# Reshaping a nanobody against an archaeal RelE/ParE toxin

The target was an archaeal RelE/ParE family toxin from a type II toxin-antitoxin system. Its binding site combined a strand near the amino terminus with a helical surface bearing both nonpolar and charged side chains.

Toxin sequence: MNYEVHLSSNAYSFLKRLEKGYRTRIIGKLEMLSREPYMKDVKKIAGRKESLFRVRVGPYRILYEVLEEKKVILVIKIDKRSRVYR

Starting nanobody, numbered sequentially along the chain: QVQLVESGGGLVQAGGSLRLSCAASRRADGLLTMAWFRQAPGKEREFVAKILWEIGSTTYGDSVKGRFTISRDNAEYLVYLQMDSLKPEDTAVYYCAADRALLFNDRPESYQYWGQGTQVTVSS

Backbone model:
Amino acid sequence: MNYEVHLSSNAYSFLKRLEKGYRTRIIGKLEMLSREPYMKDVKKIAGRKESLFRVRVGPYRILYEVLEEKKVILVIKIDKRSRVYR
Amino acid sequence: QVQLVESGGGLVQAGGSLRLSCAASRRADGLLTMAWFRQAPGKEREFVAKILWEIGSTTYGDSVKGRFTISRDNAEYLVYLQMDSLKPEDTAVYYCAADRALLFNDRPESYQYWGQGTQVTVSS
């Protein structure tokens, strides 16, 4: 029952530039989300669509949307916490 | 669009080794998951191994752990399957598969692109 994880071009480019340690940690978090996209340590984005969430990995935040009909997680942006919403 | 071409199949004695290669024709297409599956006569396709292309993270099916190794050559967009300690039950058509999503499951239905397969036969 895993969700497929798709990366926006922005998120993909960011992930490629990260040093290996954080890249591995972010992929591990995405794997956990693929099984439980609504797990306890994620936060729903206030004032946004019901399907928009964020989760932390060290100094980084992952902004993602859950497309429940297709069982897809769309990773919209990965950046340092102060930059994810820009 | 994406074309996958397997090579390296053949006949080998039990206990022997074989290396399969998979070449992807479109390195710029952002393939994120590449995998090997196999299908023995009368059976469903079985997950063998996968690699998350950009990261290098690998996963193996239980029946091949410790005997098979998936690897990649990023410069040539090649994925390899090194098969050691081969057994007659490894006899199958081996397929290379790929997808543009990160796939954290072992289901062949999740993969969009497939090669035509290469036969591996292990004699006792």

The nanobody met the strand mainly through its third binding loop, CDR3, while CDR1 and CDR2 reached the helical surface. All structures and binding outcomes were computed, with none measured in the laboratory. Each mutant was made from, and compared with, the working design, the best nanobody up to that point.

## Mutant 1: positions 101 and 104

With arginine in place of Ala101 and methionine in place of Phe104, the nanobody ranked far worse. Ala101 had rested against toxin His6, and Phe104 against toxin Val5, Leu30, Glu31 and Ser34. The mutant could not be placed reliably, so its contacts were unknown.

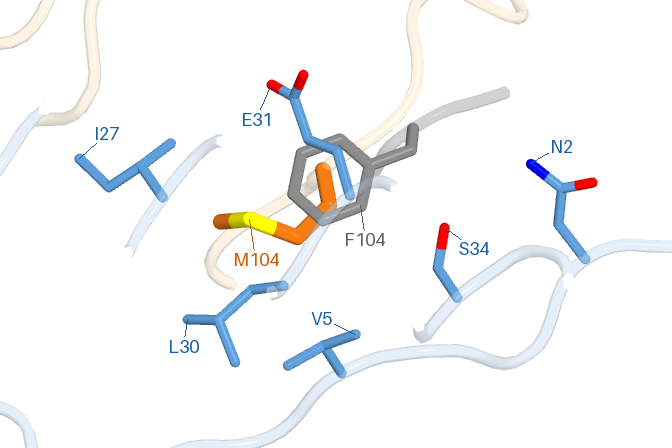
Methionine (new, orange) in place of Phe104 (old, gray), near toxin Val5, Leu30 and Ser34 (blue). Each close-up shows one of several predicted models, with close polar atoms joined by dashes; the description keeps to bonds found in a majority of the models.

## Mutant 2: positions 101 and 102

Glutamine in place of Ala101 and methionine in place of Leu102 were predicted to impair binding. Leu102 had packed against toxin Val5, and their backbones had shared a hydrogen bond. Longer side chains may have disturbed this close pairing, but no dependable structure emerged to show it.

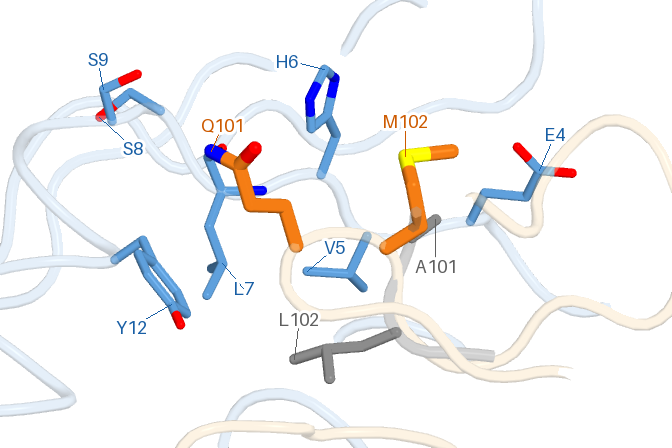
Gln101 and Met102 beside toxin Val5, His6 and Leu7.

## Mutant 3: positions 103 and 110

Phenylalanine in place of Leu103 and tyrosine in place of Ser110 gave a poorer predicted binder. Leu103 had lain against toxin Glu4, which Ser110 only grazed. The two rings perhaps crowded that spot, although their placement was uncertain.

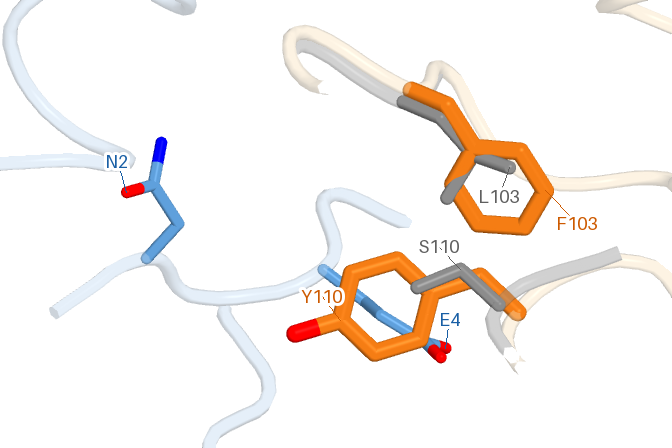
Phe103 and Tyr110 with toxin Asn2 and Glu4.

## Mutant 4: positions 103 and 104

With glutamine in place of Leu103 and methionine in place of Phe104, predicted binding was greatly reduced. The original pair had reached from toxin Glu4 on the strand to Leu30 on the helical surface. No reliable complex was obtained, leaving lost nonpolar packing a plausible but unconfirmed cause.

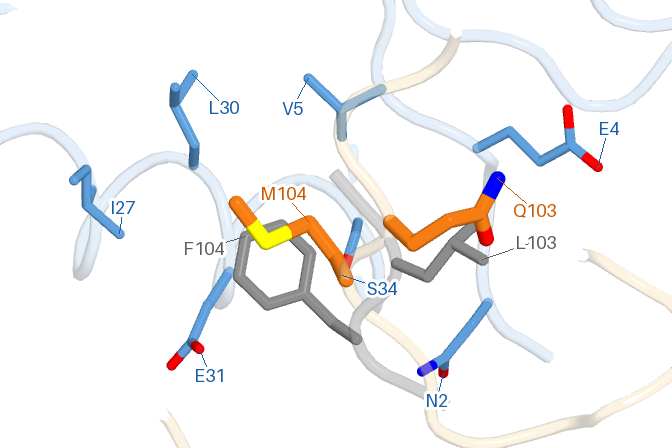
Gln103 and Met104 with toxin Glu4, Val5 and Leu30.

## Mutant 5: positions 104 and 110

The mutant with methionine in place of Phe104 and arginine in place of Ser110 ranked far worse. Its position on the toxin was unresolved. Met104 had now fared badly alongside three different substitutions, suggesting that a flexible chain replaced the flat ring poorly, though it was never tested alone.

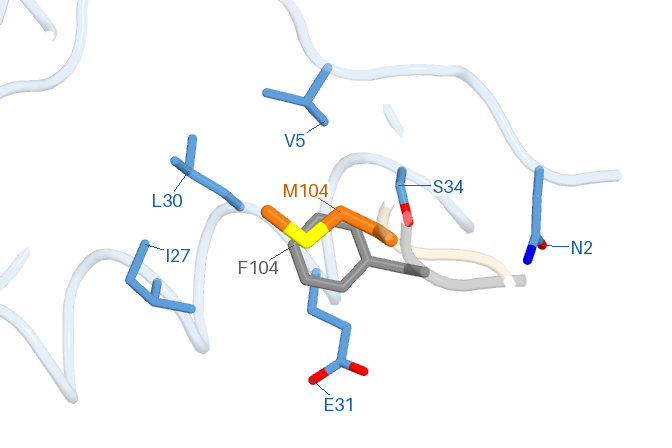
Met104 with toxin Val5, Leu30, Glu31 and Ser34.

## Mutant 6: positions 55 and 104

Aspartate in place of Ile55 and tyrosine in place of Phe104 were predicted to impair binding severely. Ile55 had packed against toxin Arg23 and Ile27. Both substitutions put polar groups at packing positions, where shedding water may have been costly, but the new contacts could not be established.

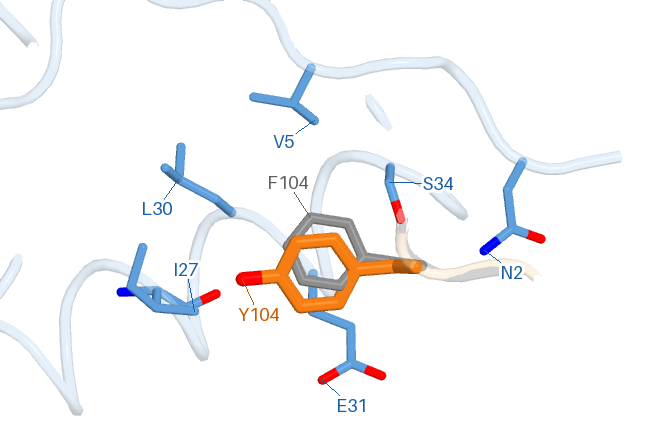
Tyr104, overlaid on the working design's pose, near toxin Val5, Leu30 and Ser34.

## Mutant 7: positions 105 and 106

Threonine in place of Asn105 and asparagine in place of Asp106 left predicted binding essentially unchanged. Position 105 still brushed toxin Asn2, and position 106 still had no steady partner. The backbone hydrogen bond from Phe104 to toxin Asn2 disappeared at little apparent cost. The starting nanobody remained the working design.

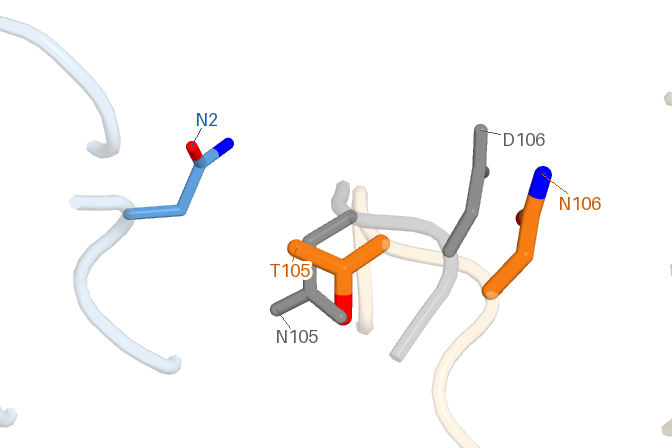
Thr105 and Asn106 with toxin Asn2.

## Mutant 8: positions 32 and 104

Carrying isoleucine in place of Leu32 and arginine in place of Phe104, the nanobody was predicted to bind worse. Leu32 had contacted toxin Leu7 and Tyr12. A charge probably suited the nonpolar surroundings of position 104 poorly, but the modelled complex was too uncertain to assign blame.

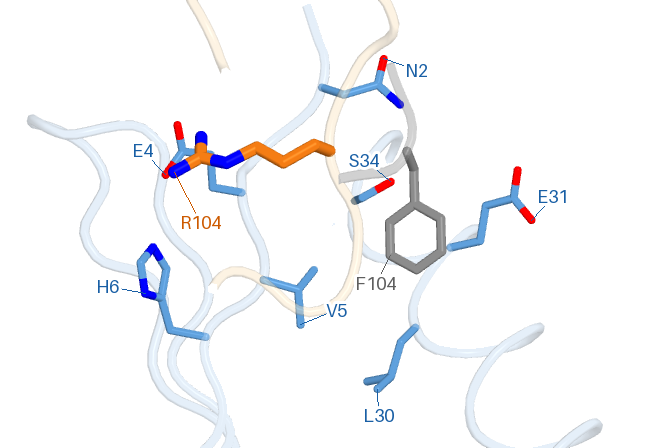
Arg104, overlaid on the working design's pose, near toxin Val5, Leu30 and Glu31.

## Mutant 9: positions 55 and 102

Tryptophan in place of Ile55 and tyrosine in place of Leu102 made a much poorer predicted binder. Large rings may not have fitted where the aliphatic side chains had met toxin Ile27 and Val5, respectively. No convincing arrangement of the two proteins was found.

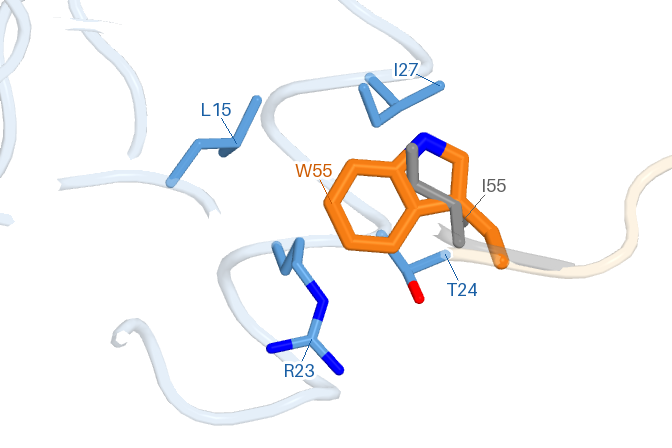
Trp55 with toxin Arg23, Thr24 and Ile27.

## Mutant 10: positions 57 and 112

Arginine in place of Ser57 and lysine in place of Gln112 were predicted to improve binding. The short serine had made no lasting contact, whereas the long, positive arginine formed a salt bridge with toxin Glu31. This was the likelier source of the gain, since position 112 had no steady toxin contact before or after. Both substitutions entered the working design.

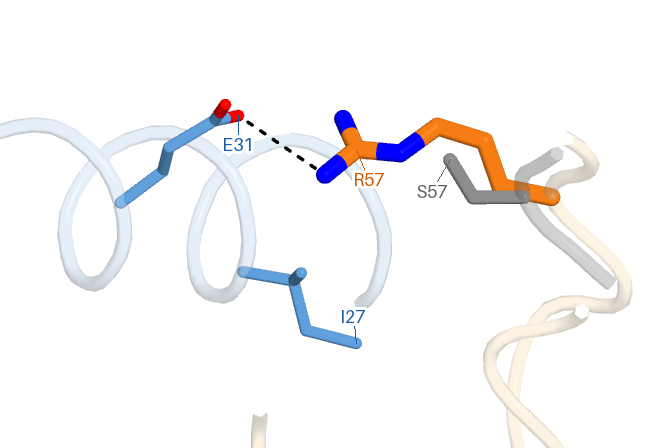
Arg57 with toxin Ile27 and Glu31.

## Mutant 11: positions 102 and 104

With arginine in place of Leu102 and asparagine in place of Phe104, the mutant ranked worse. Position 102 lost its backbone bond to toxin Val5 and leaned on toxin His6 instead. Of the phenylalanine's partners, the small, polar asparagine kept only toxin Ser34, to which it hydrogen-bonded. The nanobody shifted, and new contacts elsewhere apparently did not compensate.

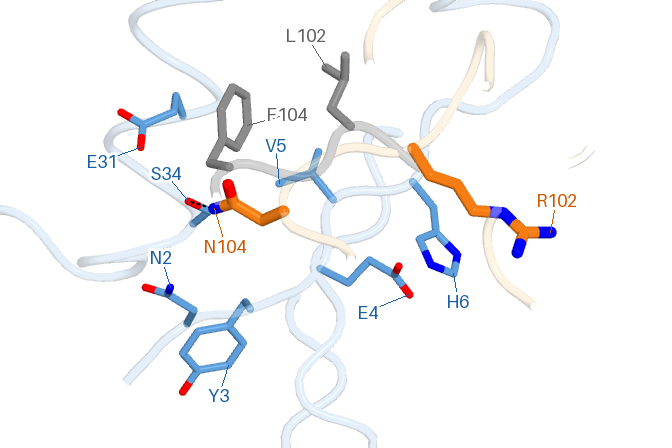
Arg102 and Asn104 with toxin Val5, His6 and Ser34.

## Mutant 12: positions 32 and 110

Lysine in place of Leu32 and aspartate in place of Ser110 sharply reduced predicted binding. Lys32 kept contact with toxin Tyr12 but lost toxin Leu7, while Asp110 put a negative charge beside toxin Glu4. Lost packing and repulsion plausibly outweighed gains elsewhere, including a salt bridge from Glu54 to toxin Lys16.

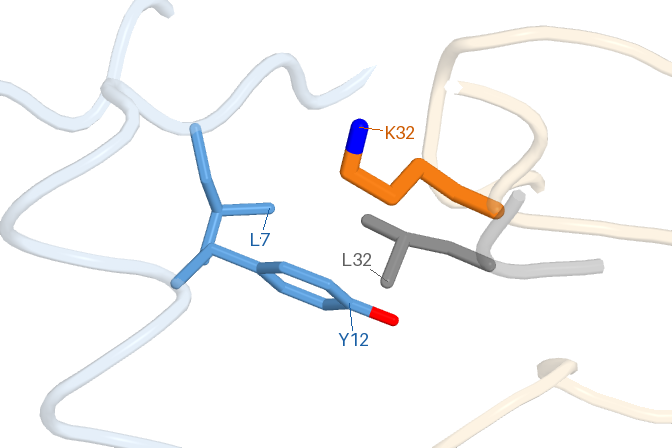
Lys32 with toxin Leu7 and Tyr12.

## Mutant 13: positions 54 and 101

Isoleucine in place of both Glu54 and Ala101 yielded a poorer predicted binder. Position 54 gave up its hydrogen bond and packing with toxin Tyr12, and lay against toxin Leu15, Lys16, Arg23 and Ile27. Ile101 touched toxin Glu4 as well as His6. With packing broader overall, the contacts did not readily explain the decline.

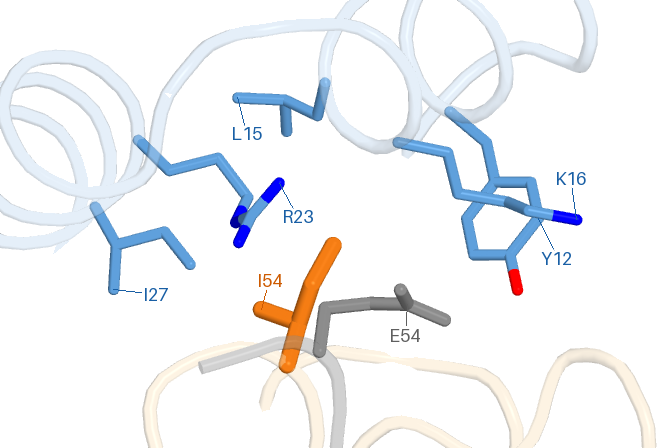
Ile54 among toxin Tyr12, Leu15, Lys16, Arg23 and Ile27.

## Mutant 14: positions 54 and 106

With leucine in place of Glu54 and asparagine in place of Asp106, the nanobody ranked far better. Leu54 lost the hydrogen bond to toxin Tyr12 but, unlike isoleucine, still packed against that residue. It also reached toxin Leu15 and Ile27 and made a backbone hydrogen bond with toxin Arg23.

A nonpolar side chain fitting this nonpolar patch probably explained the gain, since Asn106 had no steady contact and had been part of the neutral mutant 7. Both substitutions were carried forward.

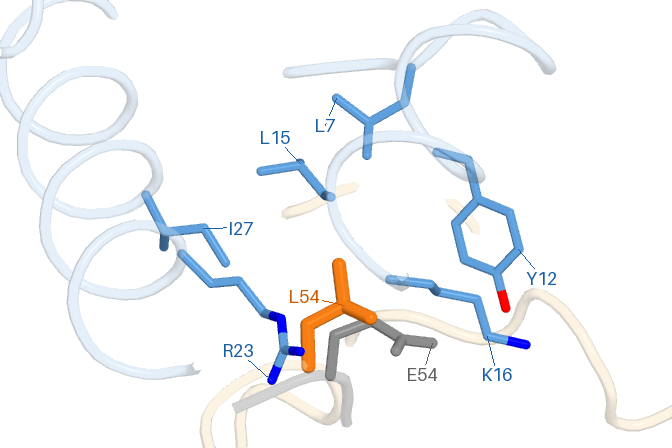
Leu54 among toxin Tyr12, Leu15, Arg23 and Ile27.

## Mutant 15: positions 55 and 104

Tyrosine in place of Ile55 and arginine in place of Phe104 were predicted to impair binding greatly. In the working design, both original residues packed against toxin Ile27 and its surroundings. More polar replacements may have disrupted this cluster, though the mutant gave no trustworthy pose.

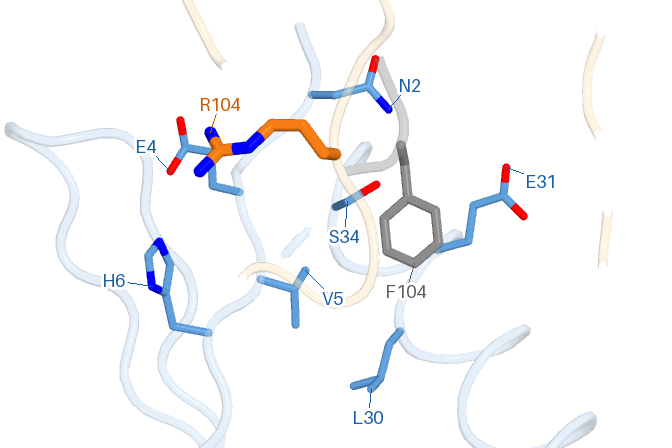
Arg104, overlaid on the working design's pose, near toxin Val5, Glu31 and Ser34.

## Mutant 16: positions 54 and 57

Restoring glutamate in place of Leu54 and serine in place of Arg57 produced a far poorer predicted binder. The hydrogen bond to toxin Tyr12 returned, but position 54 left toxin Leu15 and Ile27, and the salt bridge to toxin Glu31 vanished. Because Asn106 and Lys112 remained, this comparison isolated the joint value of Leu54 and Arg57.

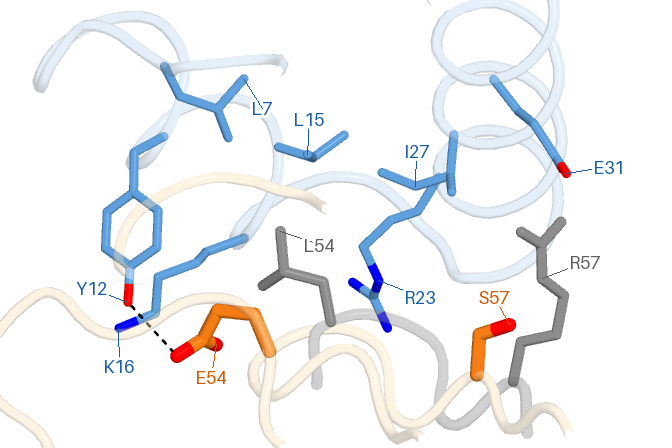
Glu54 and Ser57 with toxin Tyr12, Leu15, Ile27 and Glu31.

## Mutant 17: positions 32 and 101

With methionine in place of Leu32 and histidine in place of Ala101, the nanobody was predicted to bind far worse. Met32 retained toxin Tyr12 but lost toxin Leu7. His101 still met toxin His6, yet Leu102 lost its backbone bond to toxin Val5, and Leu103 and Asn105 lost their packing. The bulkier histidine may have pried CDR3 from the strand.

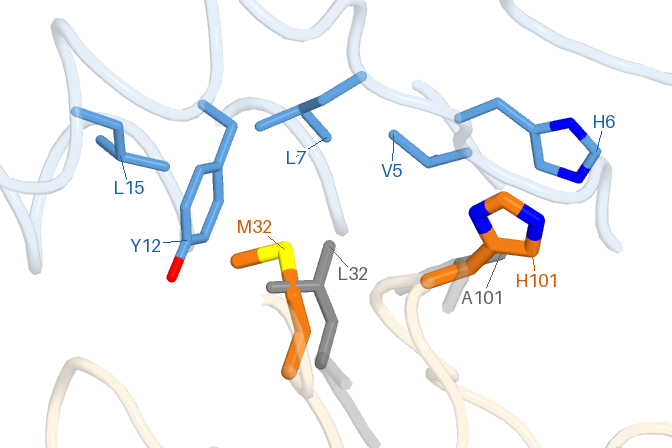
Met32 and His101 with toxin Val5, His6, Leu7 and Tyr12.

## Mutant 18: positions 29 and 57

Glutamine in place of Asp29 and histidine in place of Arg57 reduced predicted binding. Asp29 had formed a hydrogen bond with toxin Tyr12 and a salt bridge with toxin Lys16, while Arg57 had paired with toxin Glu31. Neither largely uncharged replacement held a steady contact, suggesting that one or both charges mattered.

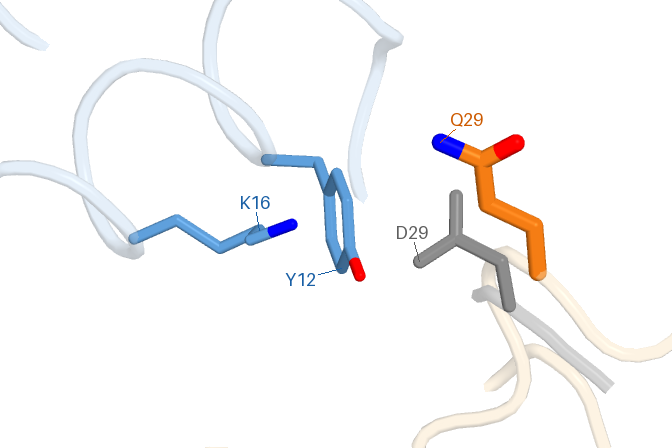
Gln29 with toxin Tyr12 and Lys16.

## The final design and the toxin's preferences

Mutant 14 was the best design overall and ranked far better than the starting nanobody. It carried Leu54, Arg57, Asn106 and Lys112.

Final sequence: QVQLVESGGGLVQAGGSLRLSCAASRRADGLLTMAWFRQAPGKEREFVAKILWLIGRTTYGDSVKGRFTISRDNAEYLVYLQMDSLKPEDTAVYYCAADRALLFNNRPESYKYWGQGTQVTVSS

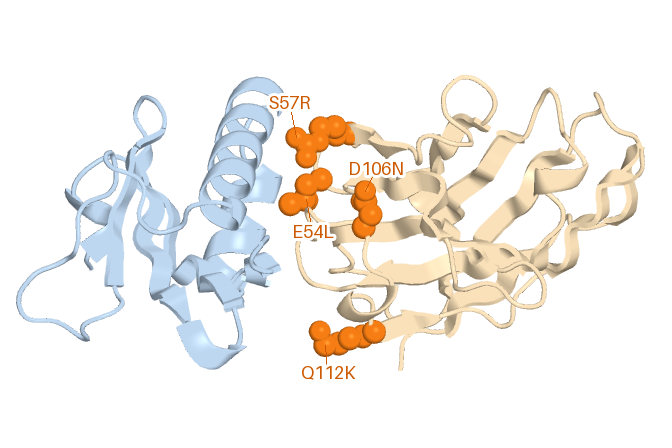
The final complex, with the toxin pale blue, the nanobody pale orange and the substituted side chains as orange spheres.

Along the toxin's strand, the predictions favored a small Ala101 followed by Leu102 and Leu103, preserving the backbone bond to toxin Val5. They favored Phe104 and Leu32 as nonpolar links between strand and helical surface, with Leu54 and Ile55 covering the patch around toxin Ile27. Charges suited positions with an opposite partner: Arg57 facing toxin Glu31, and Asp29 facing toxin Lys16.

Although paired substitutions left individual effects uncertain, the predictions argued against replacing Phe104 or Leu32, enlarging Ala101, putting large rings at positions 55, 102 or 103, introducing polar groups at the nonpolar contacts, or placing a negative charge beside toxin Glu4.